Q: What is the target?

A: It is a DUF952 domain-containing protein from Streptomyces, and the binder is a nanobody of 116 residues.

Q: Here is the target sequence: MPEPTPTPDPSLTPTPDPTTPILHLTERVLWDEARARGVYEMSTRGRTLQEEGFVHCSTAAQLPATAATFYADLDDLVVLVIDPALLGVPVRYEAARPGGEEFPHVYGPIPVAAVVEARAWPQA

And here is the starting nanobody: EVQLVESGGGLVQPGRSLTLSCAASGFTISWAEMGWYRQAPGKQRELVAAIANLRTKYADSVKGRFTISRDNAKNSIYLQMNSLRPEDTALYYCAAKFFGDEPLYWGQGTQVTVSS

In silico complex, binder last:
């Protein structure tokens, strides 16, 4: 008698290659403020790191859906390209719901020095 | 398990107001596009209002009368329906959309009936 397939444990889902850049879509004004302070402490539009507990980030493949869902009515957006080796805080790939698509979450402030590129969204 | 539970429907006279509530569990609503849809008998289900953080959108037929709002601490969304009309009569559904190709998740619905 074959055993039933166990439900996947989300805590055991493989993490993407740690050298893969982590991307964060944000408003230019928020990035400008972060550069002045040396750290970025926001999350998805309208939420702070403190309120969320982490910075919501994306892979390159995930970014268009994030933009369409949360930022479709805004101009002047930037994509922060983050080197995870420079963060100094944990990165966890987690889903909004059990069994859902996993997104990188940065559990702490992002040092400006960890942002290796800031480019316009959409790219010109 | 994602669950969406609507409440607040009922029978009301034209011109009156109702507030619908949707309590979400199994996910954090700030991480999704949340919305209200409605379906009148014999009609297709249609979007009434949606909210993703600070972005809102409304069907043309309800603009200026209906307001969607969100309370993240209660993990709930609301629909304030003012100046109700008989054509607003429908089963109203709470919905969640997470990303991309994922399907909408639906509540059971709450009936709103606007009749003299």
């Amino acid at each position: 008698m074959p055993e039933p397939t166990p439900t996947p444990d989300p805590s055991l889902t493989p993490t993407p290659d740690p050298t893969t850049p982590i991307l964060h879509l944000t408003e230019r004004v928020l990035w400008d403020e972060a550069r002045a302070r040396g750290v970025y402490e926001m999350s998805t539009r309208g939420r702070t790191l403190q309120e969320e507990g982490f910075v919501h980030c994306s892979t390159a493949a995930q970014l268009p859906a994030t933009a369409a869902t949360f930022y479709a009515d805004l101009d002047d957006l930037v994509v922060l390209v983050i080197d995870p080796a420079l963060l100094g805080v944990p990165v966890r790939y987690e889903a909004a719901r059990p069994g859902g698509e996993e997104f990188p979450h940065v559990y702490g402030p992002i040092p400006v020095a960890a942002v290796v590129e800031a480019r316009a969204w959409p790219q010109a | 398990e994602v669950q969406l539970v609507e409440s607040g429907g009922g029978l009301v006279q034209p011109g009156r107001s109702l507030t619908l509530s949707c309590a979400a569990s199994g996910f954090t609503i700030s991480w999704a596009e949340m919305g209200w849809y409605r379906q009148a008998p014999g009609k297709q289900r249609e979007l009434v209002a949606a909210i993703a953080n600070l972005r809102t959108k409304y069907a043309d037929s309800v603009k200026g009368r209906f307001t969607i709002s969100r309370d993240n601490a209660k993990n709930s969304i609301y629909l304030q329906m003012n100046s109700l009309r008989p054509e607003d009569t429908a089963l109203y559904y709470c919905a969640a959309k997470f990303f991309g190709d994922e399907p909408l998740y639906w509540g059971q619905g709450t009936q709103v009936t606007v009749s003299s």

Where is the site?

A: It includes the target's loop at T44 to R47, helical residues from A65 to F70, and loop residues A72, D73 and A96 to P98. Numbering runs sequentially along each chain, not by an antibody scheme. All structures and outcomes here are computed rather than measured. Each round compares one nanobody substitution with the parent sequence, the best design so far.

Q: In CDR2, N53 hydrogen-bonds to the backbone of target R45 and rests against R45 and F70. Would you estimate that N53->D strengthens, weakens or preserves binding?

A: Weakens, by this estimate, so N53 stays. The variant has no reliable pose. Aspartate adds charge and lacks the amide's donor, which may cost the backbone bond.

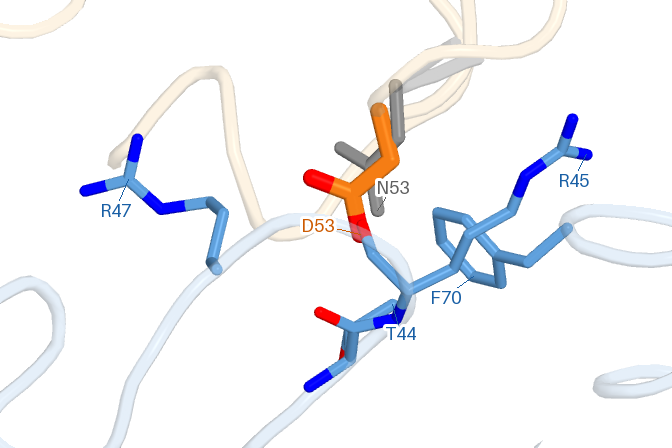
N53->D, with the old side chain gray, the new one orange, and target T44, R45, R47 and F70 blue. Only one of the repeated predictions is pictured each time, with dashes for its possible hydrogen bonds; some don't hold up in repeat predictions, and the text doesn't count them.

Q: R55, also in CDR2, lies against target A72 and D73. Should I expect R55->K to leave binding intact, or change it?

A: Expect a change for the worse. No dependable pose emerges, but positive charge alone appears insufficient here.

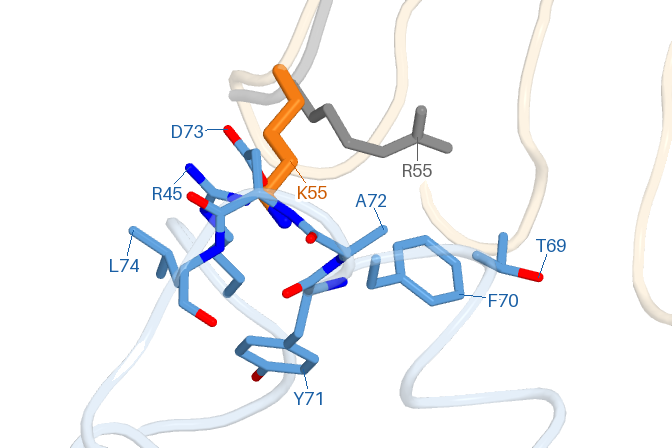
R55->K, overlaid on the parent's pose, near target T69, F70, A72 and D73.

Q: Does R55->G, at that same contact, weaken or strengthen the association?

A: Weakens it, in the prediction, so R55 stays. The placement is uncertain, though glycine leaves no side chain to cover target A72 and D73, a plausible cost.

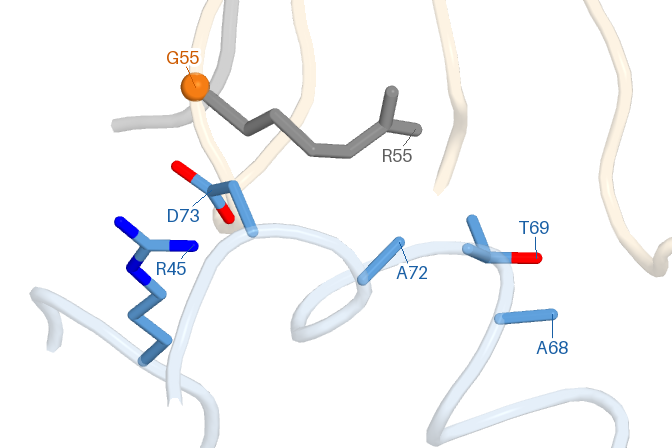
R55->G, overlaid on the parent's pose, near target T69, A72 and D73.

Q: G100 in CDR3 grazes target A65. Which way do you predict G100->A shifts affinity?

A: Downward; predicted affinity drops, and glycine is kept. There is no trustworthy pose to inspect. The loop may need glycine's flexibility or small size.

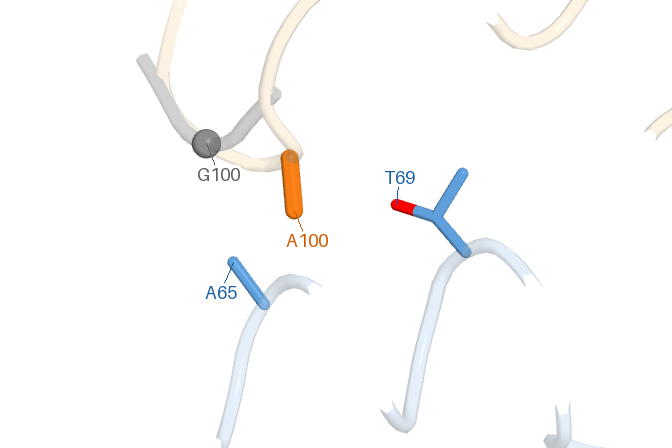
G100->A beside target A65 and T69.

Q: F27 in CDR1 only brushes target A96 and R97. What is your best estimate for binding with F27->E?

A: It weakens, by this estimate, and F27 stays. The variant cannot be placed reliably, and such light contacts explain little. Phenylalanine may instead support the shape of CDR1.

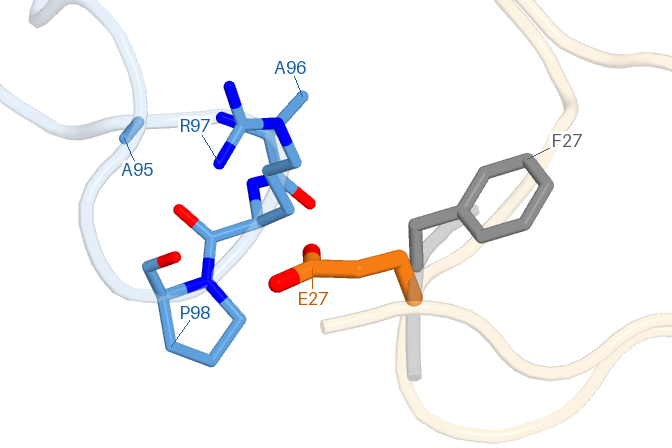
F27->E, overlaid on the parent's pose, near target A95 to P98.

Q: L54 in CDR2 sits against target R45 and G46. Should I expect L54->E to change binding?

A: Yes, for the better, as modelled, and E54 enters the parent sequence. It touches the same residues. A negative charge probably suits the area around target R45, although no salt bridge is predicted.

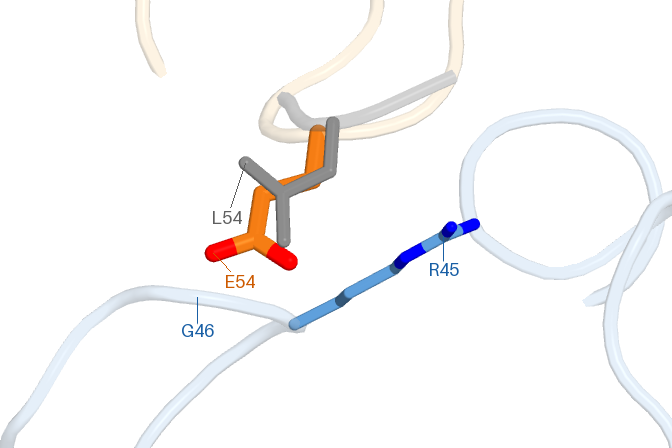
L54->E beside target R45 and G46.

Q: F98 in CDR3 leans on target A96 and R97. Does F98->W weaken or strengthen the association?

A: Weakens it greatly, in the prediction, so F98 stays. No convincing pose results. The larger indole may not fit against this target loop.

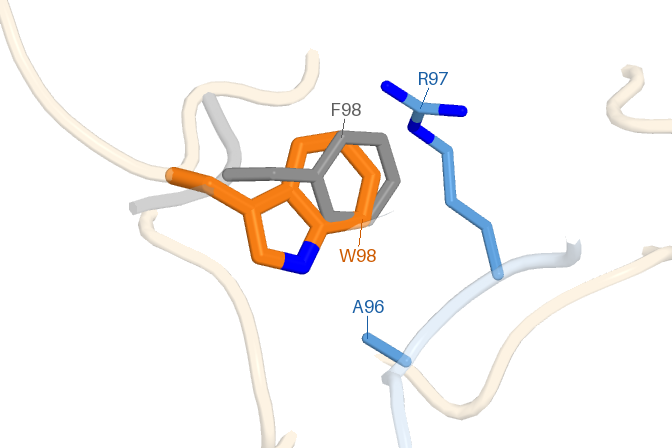
F98->W, overlaid on the parent's pose, beside target A96 and R97.

Q: Binder R55 now hydrogen-bonds to the backbone of target T69 and contacts F70 and D73. Which way does R55->T shift affinity?

A: Sharply downward, by prediction, and R55 is retained. The pose is unresolved, but short, branched threonine probably cannot reach those partners.

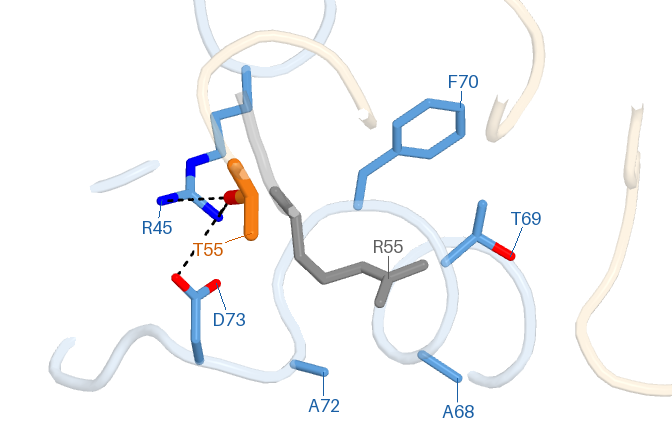
R55->T near target T69, F70, A72 and D73.

Q: E102 in CDR3 forms a salt bridge with target R97. Does E102->D strengthen, weaken or preserve binding?

A: Roughly preserves it, by this estimate, and the parent sequence keeps E102. The shorter aspartate makes no consistent target contact, suggesting that this bridge contributes little.

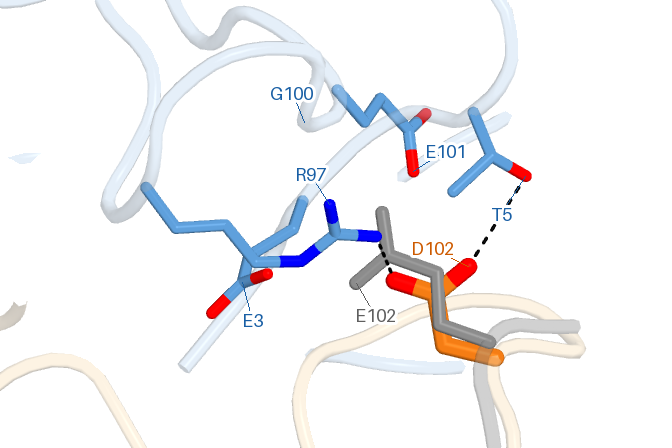
E102->D with target R97, G100 and E101.

Q: Would R55->L, replacing the arginine that meets target T69, F70 and D73, leave binding intact?

A: About intact, as modelled, though R55 stays. Leucine lies against target A72 and D73 without the hydrogen bond. Well-fitted nonpolar contact may compensate, but the contacts do not explain why lysine fares worse.

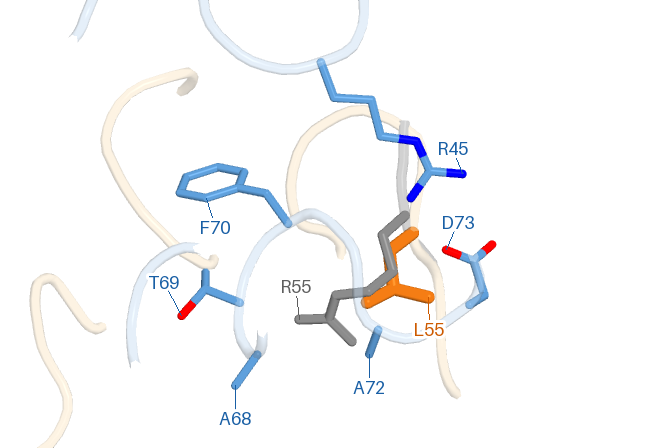
R55->L near target T69, F70, A72 and D73.

Q: F99 in CDR3 presses against target T69, F70 and F103. Does F99->V weaken or strengthen the association?

A: Strengthens it greatly, in the prediction, and V99 is carried forward. Valine contacts target A65, T69 and F103, while binder R55 gains a hydrogen bond to the backbone of target A68. A smaller hydrophobic group may let the nanobody settle better against the helix.

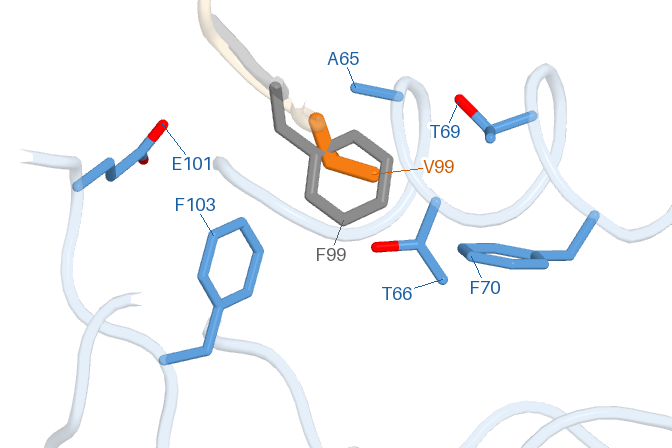
F99->V among target A65, T69, F70 and F103.

Q: Binder R55 now bonds to the backbones of target A68 and T69 and rests on D73. Predict how R55->N shifts affinity.

A: Steeply downward, as computed, so arginine remains. Asparagine only skims target R45, T69, F70, A72 and D73. It seems too short for arginine's bonds and too polar to pack like leucine.

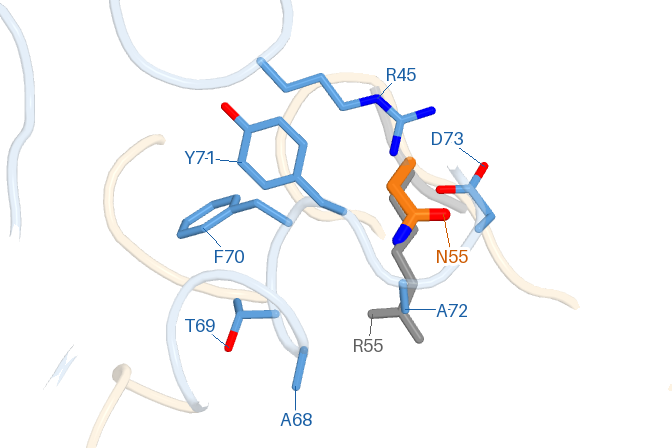
R55->N near target A68, T69, A72 and D73.

Q: Y105 in CDR3 lies against target R97 and hydrogen-bonds to it. What is your estimate for Y105->N?

A: Predicted binding is roughly preserved, and Y105 stays. Asparagine hardly reaches target R97, so the tyrosine's contacts appear dispensable.

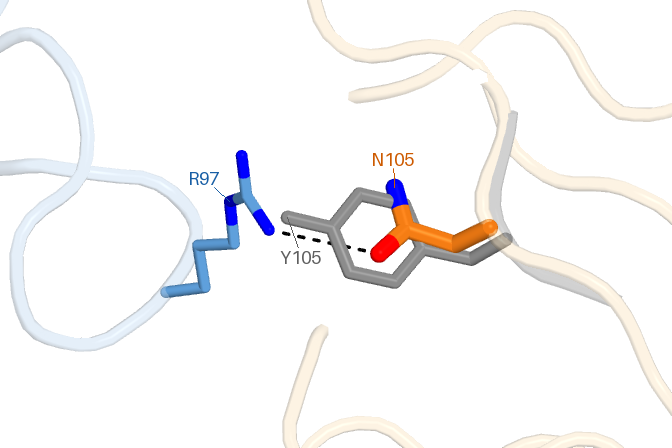
Y105->N beside target R97.

Q: W31 in CDR1 hydrogen-bonds to target E52 and contacts F54, H56, A95, A96 and H105. Should I expect W31->Q to change binding?

A: Expect a change for the better, and Q31 joins the parent sequence. Glutamine rests only on target A96, so the contacts alone do not explain the gain. In this variant binder S30 hydrogen-bonds to target E52; perhaps a slimmer, polar neighbour lets CDR1 sit more comfortably.

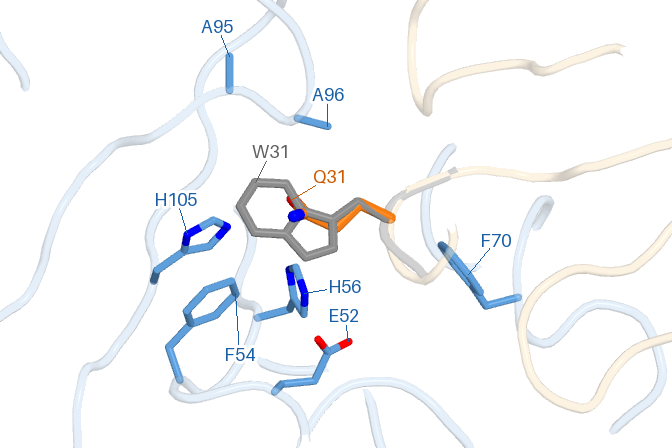
W31->Q among target E52, F54, H56, A96 and H105.

Q: Binder N53 still bonds to the backbone of target R45 and touches F70. Does N53->F weaken or strengthen the association?

A: Weakens it severely, in the prediction, and N53 stays. No credible pose is found. Like aspartate, phenylalanine lacks a side-chain donor, and its bulk may add crowding.

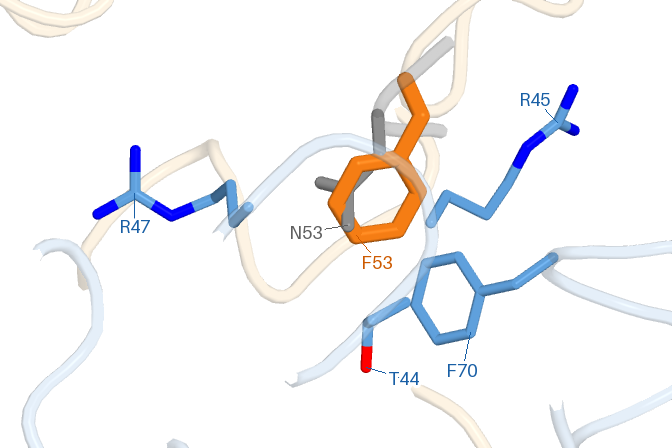
N53->F near target T44, R45, R47 and F70.

Q: G26 in CDR1 lightly touches target A96, R97 and P98. Which way does G26->A shift affinity?

A: Neither way; predicted affinity is about the same, so G26 stays. Alanine meets target P98, while the binder's framework residue N72 loses contact with target R47. The changes may offset each other.

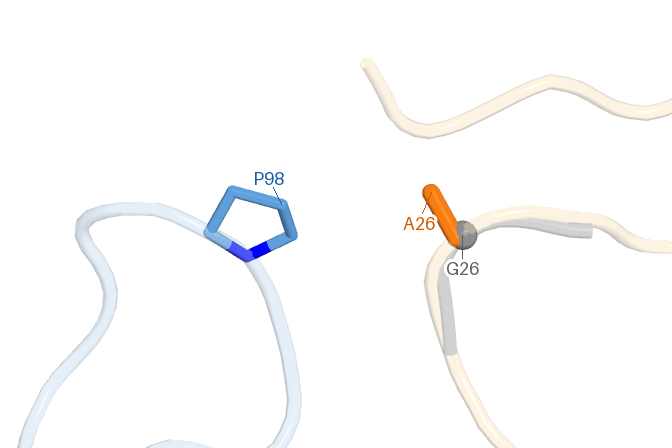
G26->A beside target P98.

Q: Which design is best overall?

A: The one carrying L54->E/F99->V/W31->Q. It is predicted to bind far better than the start, with a confidently modelled interface. Its sequence is: EVQLVESGGGLVQPGRSLTLSCAASGFTISQAEMGWYRQAPGKQRELVAAIANERTKYADSVKGRFTISRDNAKNSIYLQMNSLRPEDTALYYCAAKFVGDEPLYWGQGTQVTVSS

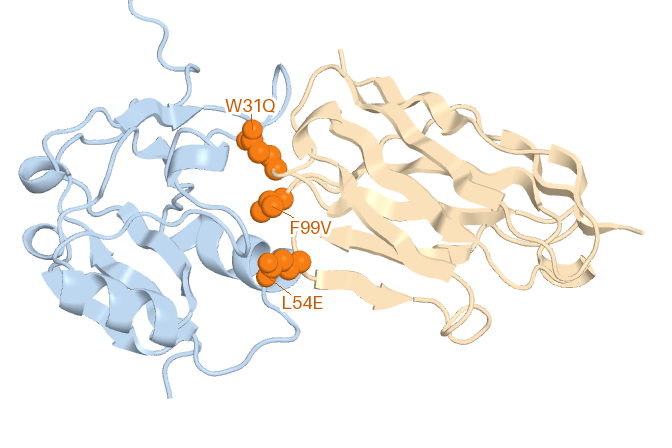
The whole final complex, with the target pale blue, the binder pale orange, and the side chains from L54->E/F99->V/W31->Q as orange spheres.

Q: What does this target want from a binder?

A: In CDR2, the predictions favor a small amide at 53 to bond with the backbone of target R45, glutamate at 54 beside that arginine, and arginine at 55 to reach the backbones of target A68 and T69. Leucine is tolerated at 55 in an earlier parent sequence. In CDR3 they favor phenylalanine at 98 against target A96 and R97, compact, hydrophobic valine at 99 against the helix, and glycine at 100. In CDR1 they favor phenylalanine at 27 and glutamine at 31.

They disfavor tryptophan at binder positions 31 and 98, phenylalanine at 99, aspartate or phenylalanine at 53, lysine, glycine or short polar residues at 55, glutamate at 27 and alanine at 100. Binder positions 26, 102 and 105 tolerate the substitutions tried. Across this site, the predictions seem to reward a side chain's fit more than its bulk.